User: The target is a DUF333 domain-containing protein.

Target sequence: MKKLIVPMLVIVAAATSAFSTNASAKRSSALVPGFIPHNAQGTDCELKNSCSNVNNGIVCRVGQVSTGAQLKIMNDNDECVLTGYKP

Starting nanobody: QVQLVETGGGLVQPGGSLRLSCTASGFKFSFYYMHWVRQAPGKGLEWLSSINPFSDLISYADSVKGRFTISRDNAKNTLYLQMNSLQPDDTAVYFCARDKLPDYPGLLGYWGQGTQVTVSS

Backbone model:
Amino acid sequence: MKKLIVPMLVIVAAATSAFSTNASAKRSSALVPGFIPHNAQGTDCELKNSCSNVNNGIVCRVGQVSTGAQLKIMNDNDECVLTGYKP
Amino acid sequence: QVQLVETGGGLVQPGGSLRLSCTASGFKFSFYYMHWVRQAPGKGLEWLSSINPFSDLISYADSVKGRFTISRDNAKNTLYLQMNSLQPDDTAVYFCARDKLPDYPGLLGYWGQGTQVTVSS
């Protein structure tokens, strides 16, 4: 099977970080999609704009402006319930 | 079930151009970074390019920068690779890939069967 021939993890260090020139194999700084959750479970998500996954004390918002609605980022189960931060 | 299907490969002469497509199903395509990788005969897997959901964060390997262009159409659930100035060293099976996790760009977890690109004079 071709899928079995290419069953590898690819570290895309240069592609995975908008804040750093050297992304690591660790989950650290990255721009990730930010969502409006339409239910408390985070299973109905509306994509809006990028958020940072690094806590810098400023939450991610629609349009990245202080009057925008707060955005959430995905957990490992495709639920948009985690706090995202301003890039 | 996540499915990725690459098409558009073929035989092309050196200096030629080719456009690959990858049709996605079984997941929300617009939510994920997408990637192109290739495997040349007798070689390991080589990352080529990545694009975020908004097409505003795009990166390329040095070996293809300036010759290849990644793009996506989220309305069609389709990823593209425009390949120009092709050379024999570009001969490979080309795969599109999705991240394993939506909040860890670059940790690949899914890819298709691939499409063969052969550059030969």

All structures and outcomes here are computed predictions, with no experimental check.

Numbering each chain sequentially, what would you expect p.Leu101Ser in the binder's CDR3 to do to binding?

Advisor: It is predicted to strengthen it, so this variant becomes the working design. Leu101 rests against target Asp76, whereas serine only grazes target Asp78. Its neighbors gain contacts, binder Pro102 with target Pro33 and binder Asp103 with target Met74. Removing a greasy side chain from beside an acid may let the loop settle better.

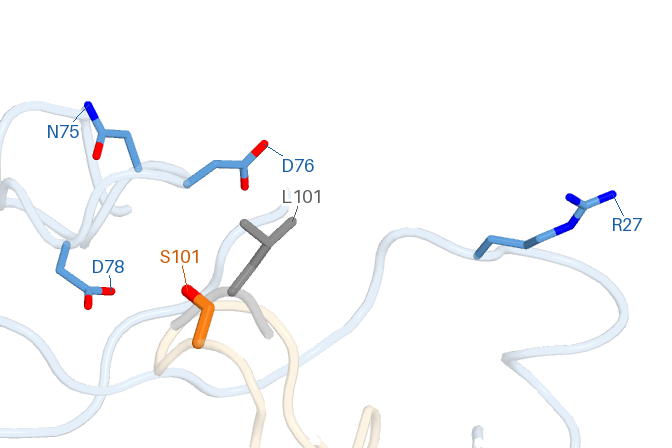
The p.Leu101Ser edit, with the old side chain gray, the new one orange, and target Arg27, Asn75, Asp76 and Asp78 blue. Each close-up shows one of several predicted models, with close polar atoms joined by dashes; the discussion ignores those that don't recur across predictions.

User: Following p.Pro105Asn, also in CDR3, how does the binder compare with the working design?

Advisor: Its predicted binding is worse, so proline stays. Pro105 lies against target Phe19 and Val32, a nonpolar patch that probably suits its rigid ring better than a polar amide. The variant cannot be placed reliably, so its contacts are unknown.

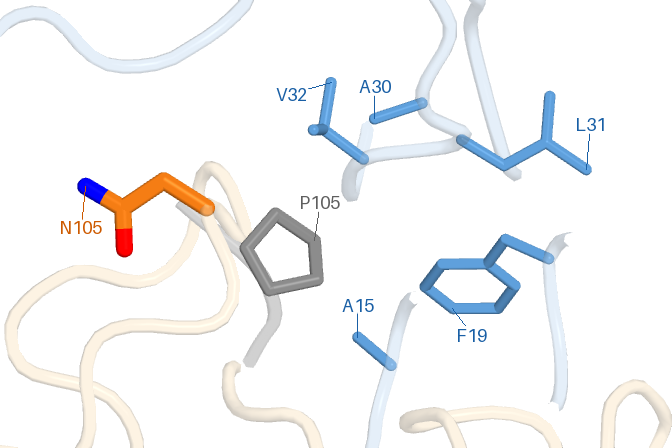
The p.Pro105Asn variant laid onto the earlier pose, near target Phe19, Leu31 and Val32.

User: Should I prioritize p.Tyr104Arg when choosing which binders to make?

Advisor: Yes, predicted binding rises sharply, and the edit is carried forward. In the working design, this CDR3 tyrosine has no consistent partner. Arginine forms a salt bridge with target Asp76 and lies against target Arg27. The new charge pair seems to outweigh any repulsion between the arginines.

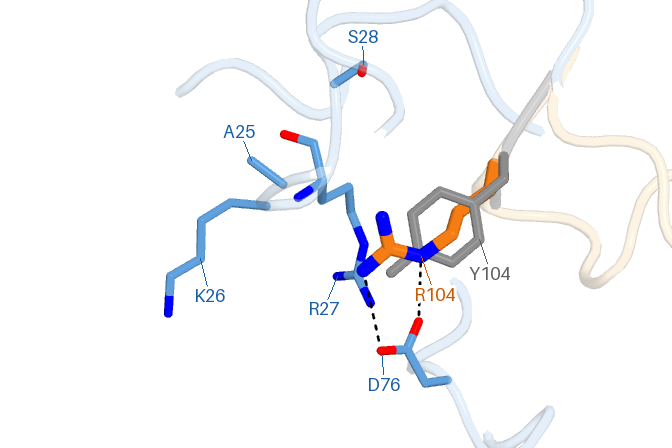
The p.Tyr104Arg edit beside target Lys26, Arg27 and Asp76.

User: Rate p.Arg104Glu: does it help, hurt or make no difference?

Advisor: It hurts badly in the prediction, so arginine stays. The salt bridge gives way to a negative charge beside target Asp76, which likely repels it. Binder Leu108 gains a contact with target Val10, apparently too little to compensate.

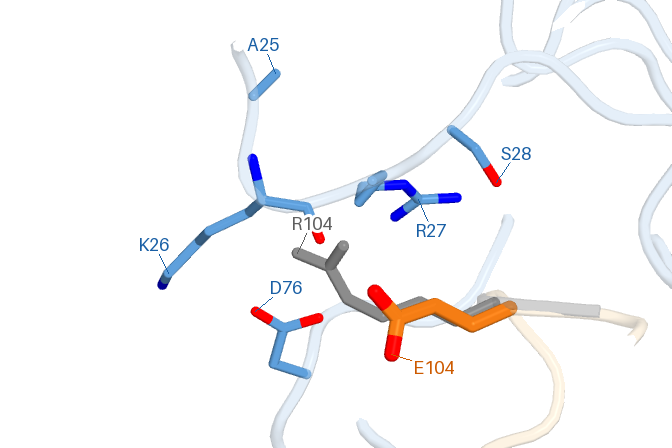
The p.Arg104Glu edit with target Arg27, Ser28 and Asp76.

User: Which binds more tightly, the p.Phe31Tyr variant in CDR1 or the working design?

Advisor: The working design is predicted to, and it keeps Phe31. That ring nestles among target Phe35, Cys45, Leu47 and Met74. Tyrosine retains the contacts with Phe35 and Met74 and hydrogen bonds to the Cys45 backbone, but loses Leu47. The bond may not repay the cost of fitting a hydroxyl into this hydrophobic cluster.

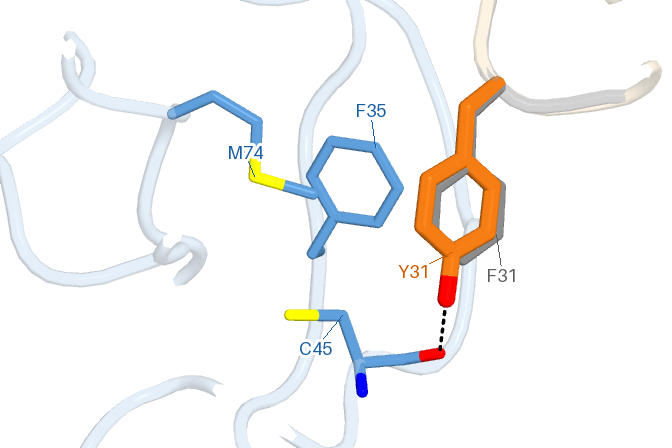
The p.Phe31Tyr edit, with the old binder laid onto the new pose beside target Phe35, Cys45 and Met74.

User: Would the p.Asn52Asp variant in CDR2 bind the target better or worse than the working design?

Advisor: Worse, according to the prediction, so it is dropped. Both side chains only brush target Ser50, and binder Leu108 gains contact with target Val10. These contacts do not explain the loss, though a new charge could be awkward to accommodate here.

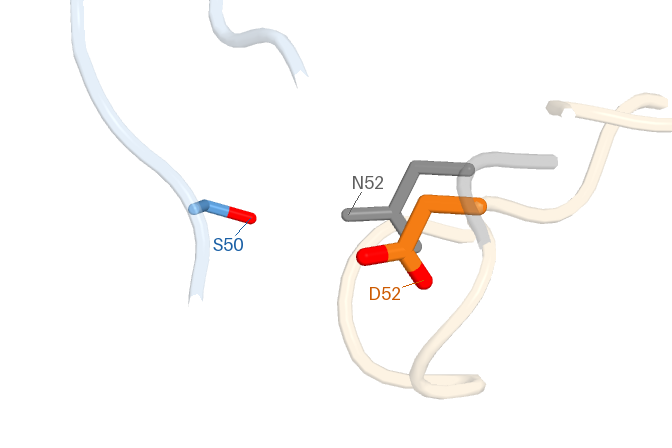
The p.Asn52Asp edit next to target Ser50.

User: What effect, if any, would you expect from p.Asp103Tyr in CDR3?

Advisor: I would expect weaker binding, so the working design stands. Asp103 forms a salt bridge with target Arg27 and touches target Met74, though it sits near the like charge of target Asp76. Tyrosine gives up the bridge and spreads across target Met74, Asn75, Asp76 and Leu82. The binder shifts, and its Arg104 stops resting against target Arg27. Accommodating the large ring may cost more than its added contacts return.

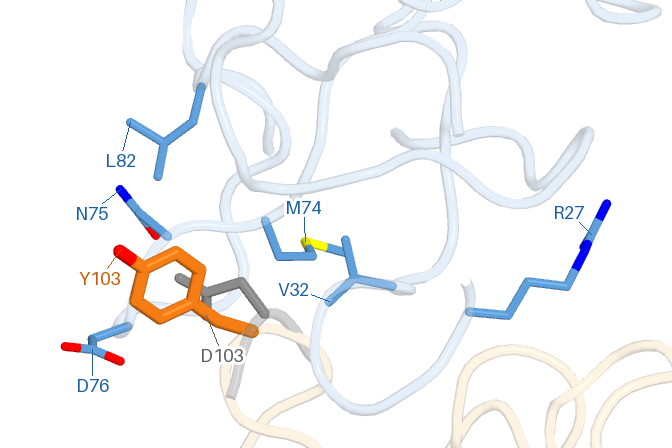
The p.Asp103Tyr edit among target Arg27, Met74, Asn75, Asp76 and Leu82.

User: After p.Leu57Ile in CDR2, how does binding compare?

Advisor: It is predicted to be comparable, and leucine is retained. Either side chain sits against target Leu31, although the binder's position changes. This hydrophobic contact seems tolerant of where the side chain branches.

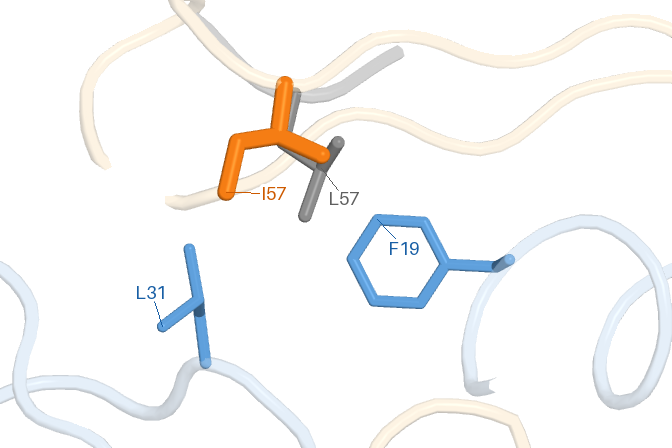
The p.Leu57Ile edit with target Phe19 and Leu31.

User: Does p.Gly106Trp in CDR3 deserve priority?

Advisor: No, predicted binding falls, so glycine stays. Gly106 only skims target Val10 and Ile11. With tryptophan, the binder moves and residue 106 hydrogen bonds to Ile11, backbone to backbone. The bulky ring gains no clear packing of its own, and the loop may need glycine's small size or flexibility.

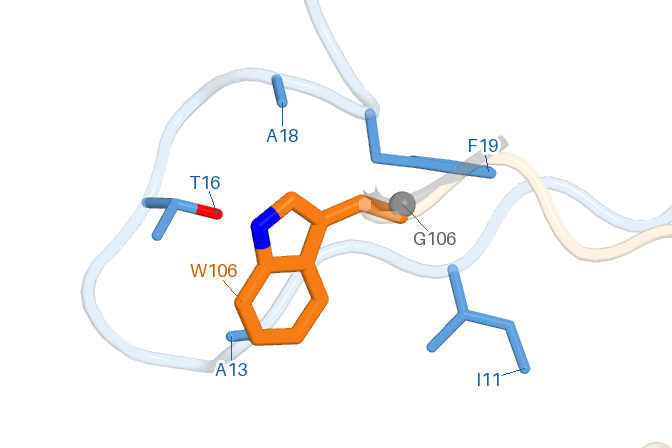
The p.Gly106Trp edit near target Ile11, Ala18 and Phe19.

User: How would you rate p.Asp103Leu: helpful, harmful or neutral?

Advisor: Helpful, by the prediction, and it joins the working design. Leucine rests against target Asn75, giving up aspartate's salt bridge to target Arg27 and its contact with target Met74. The binder repositions, so its framework Trp47 meets target Ala18 and its Arg104 leaves target Arg27.

Two like-charge pairings disappear, binder Asp103 with target Asp76 and binder Arg104 with target Arg27, which may explain the gain. Removing the acid cannot be the whole story, since tyrosine removes it too. Leucine's smaller size and different shape probably matter as well.

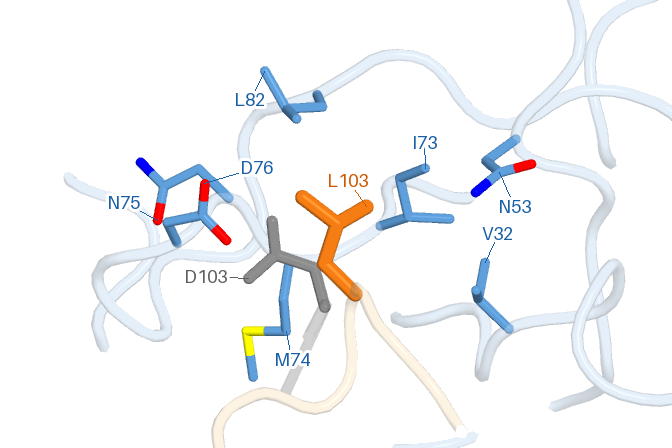
The p.Asp103Leu edit among target Met74, Asn75, Asp76 and Leu82.

User: Compare the p.Leu57Glu variant with the working design: which holds the target more tightly?

Advisor: The working design does, as modelled, so Leu57 remains. It now lies against target Ser28 and Leu31, while glutamate hardly reaches Leu31. The binder shifts and its Trp47 loses target Ala18. A charged group seems a poor substitute where either leucine or isoleucine offers a nonpolar surface.

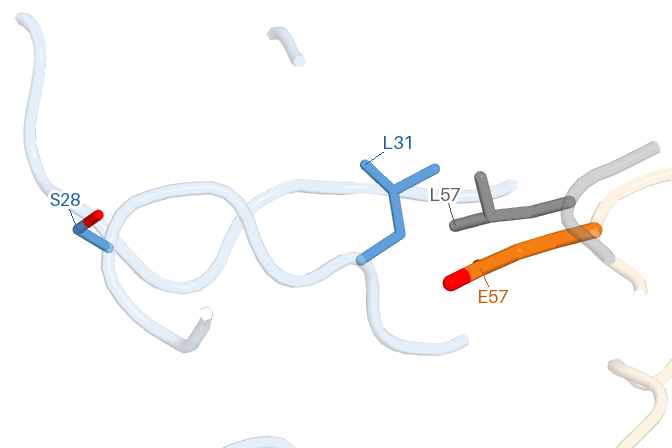
The p.Leu57Glu edit beside target Ser28 and Leu31.

User: Would the p.Tyr33Trp variant in CDR1 bind better or worse?

Advisor: Far worse in the prediction, so it is set aside. Tyr33 hydrogen bonds to the target backbone at Ser28 and Leu31. Tryptophan loses both bonds and makes only glancing contact with Leu31. In the altered pose, binder Ser101 gains a hydrogen bond to target Asp76, while binder Trp47 loses target Ala18. The larger ring probably cannot put a hydrogen-bonding group where tyrosine holds its hydroxyl.

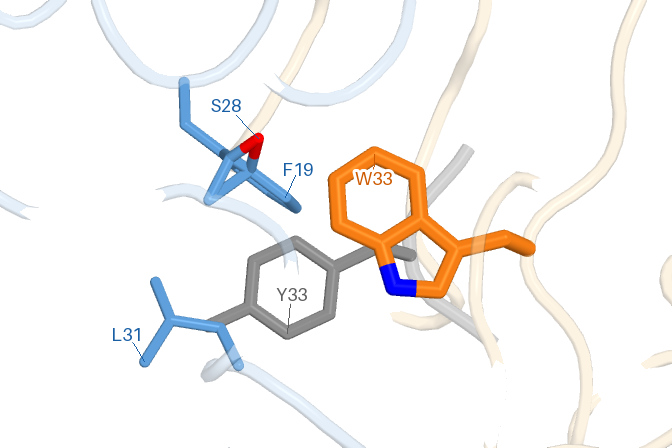
The p.Tyr33Trp edit with target Phe19, Ser28 and Leu31.

User: What do you expect p.Asn52Thr to do to binding strength?

Advisor: I expect it to weaken binding greatly, so asparagine is kept. Asn52 has only a faint contact with target Ser50, and the variant has no trustworthy pose, so the contacts leave this unexplained. Since aspartate also fares worse, the amide may help shape CDR2, where binder Pro53 and Phe54 meet the target.

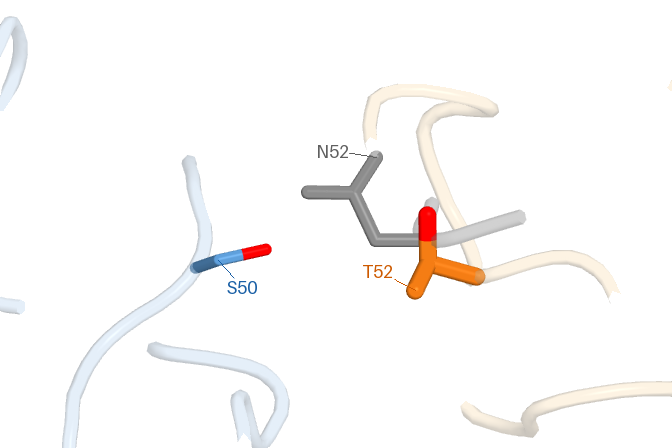
The p.Asn52Thr edit near target Ser50.

User: Following p.Tyr33Val, where does the binder stand against the working design?

Advisor: Its predicted binding is much worse, and tyrosine stays. The variant's placement is too uncertain to read contacts from, but valine is short and has no hydroxyl for bonding to the backbone of target Ser28 and Leu31. Together with the tryptophan result, this suggests that both reach and hydrogen-bond geometry matter.

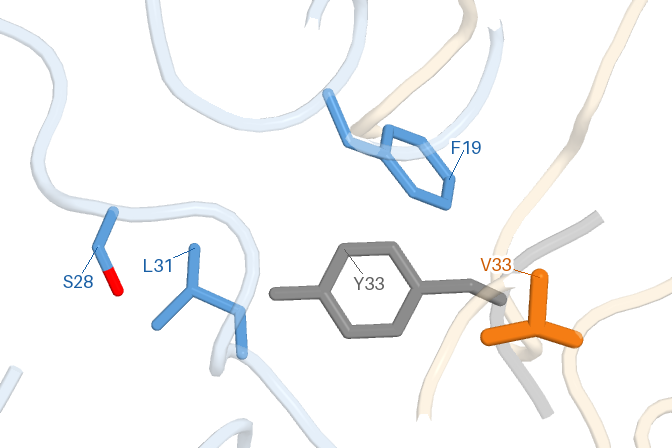
The p.Tyr33Val edit beside target Phe19, Ser28 and Leu31.

User: Should p.Arg104Tyr be high on my list to make?

Advisor: No, computed binding falls, so Arg104 is retained. Restoring the original tyrosine swaps the salt bridge with target Asp76 for a marginal touch. Arginine is still preferred now that it no longer lies against target Arg27, which points to the charge pair as its main contribution.

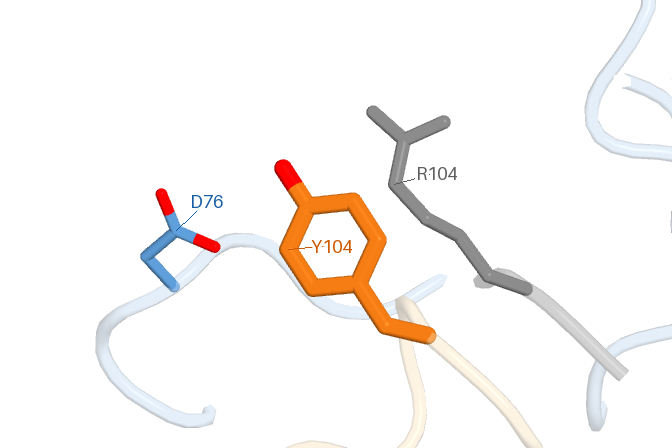
The p.Arg104Tyr edit next to target Asp76.

User: Does p.Pro102Ala in CDR3 help or hurt, or is it neutral?

Advisor: It is predicted to be neutral, and the working design keeps proline. Pro102 touches target Pro33 and Met74. Alanine keeps only Met74, but its backbone hydrogen bonds to target Asp78. Elsewhere, binder Tyr32 settles against target Asp78, binder Ser101 meets target Asp76, and binder Trp47 trades target Ala18 for Ile11. The gains and losses appear to cancel.

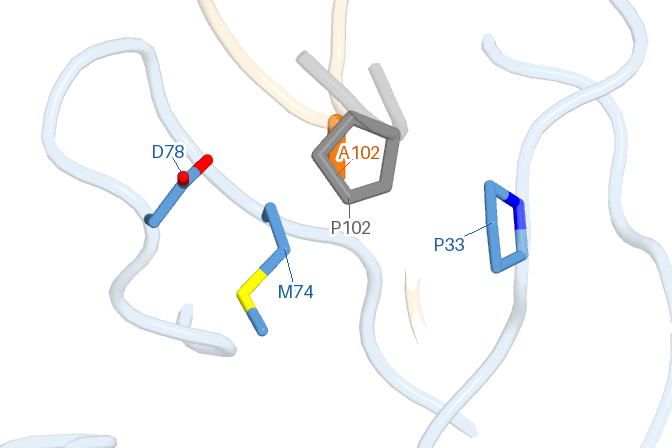
The p.Pro102Ala edit with target Pro33, Met74 and Asp78.

User: Between the p.Phe31Met variant and the working design, which binds more tightly?

Advisor: The working design, by a wide predicted margin, so the edit is dropped. Phe31 contacts target Phe35, Cys45, Leu47 and Met74, whereas no dependable arrangement emerges with methionine. Being hydrophobic is apparently not enough, and the site may need a flat, rigid ring.

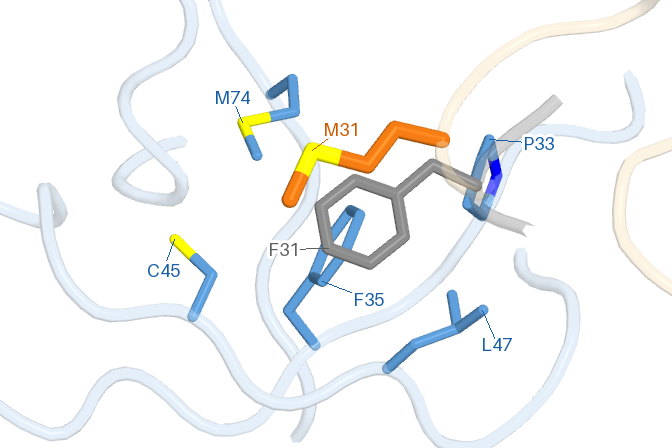
The p.Phe31Met edit among target Phe35, Cys45, Leu47 and Met74.

User: Which design comes out best overall?

Advisor: The one carrying p.Leu101Ser, p.Asp103Leu and p.Tyr104Arg, all in CDR3. It is predicted to bind far better than the starting nanobody, and its interface is modelled with confidence.

Final sequence: QVQLVETGGGLVQPGGSLRLSCTASGFKFSFYYMHWVRQAPGKGLEWLSSINPFSDLISYADSVKGRFTISRDNAKNTLYLQMNSLQPDDTAVYFCARDKSPLRPGLLGYWGQGTQVTVSS

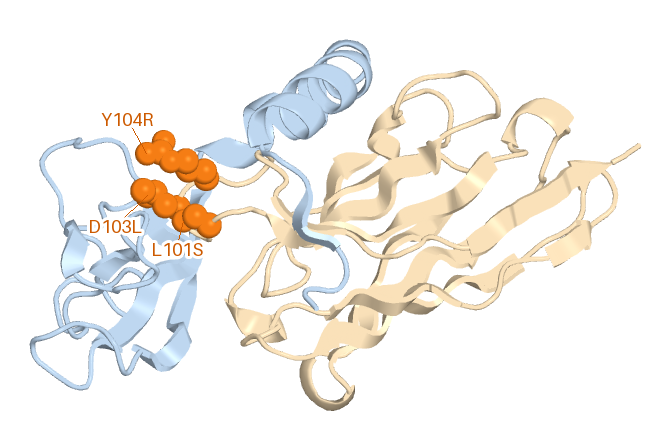
The final complex, with the target pale blue, the binder pale orange, and side chains that differ from the start as orange spheres.

User: What does this target want from a binder?

Advisor: In the binder's CDR1, the predictions favor phenylalanine at 31 for the target's Phe35, Cys45, Leu47 and Met74 cluster, and tyrosine at 33 for bonds to the target backbone. In CDR2, they favor asparagine at 52, for unclear reasons, and leucine or isoleucine at 57 against target Leu31. In CDR3, they favor a small polar serine at 101, leucine at 103 beside target Asn75, a positive arginine at 104 facing target Asp76, and proline at 105 against target Val32. Position 102 accepts proline or alanine.

Binder Tyr32 also bonds to target Asp78, binder Pro53 meets target Pro33, and binder Phe54 covers target Leu47 through Ser50. Framework Trp47, Trp111 and Gln113 add further contacts, but no variant tests any of these positions.

The predictions argue against acids at binder positions 52, 57 and 104, bulky aromatics at 103 and 106, and even close substitutes for the binder's Phe31 and Tyr33.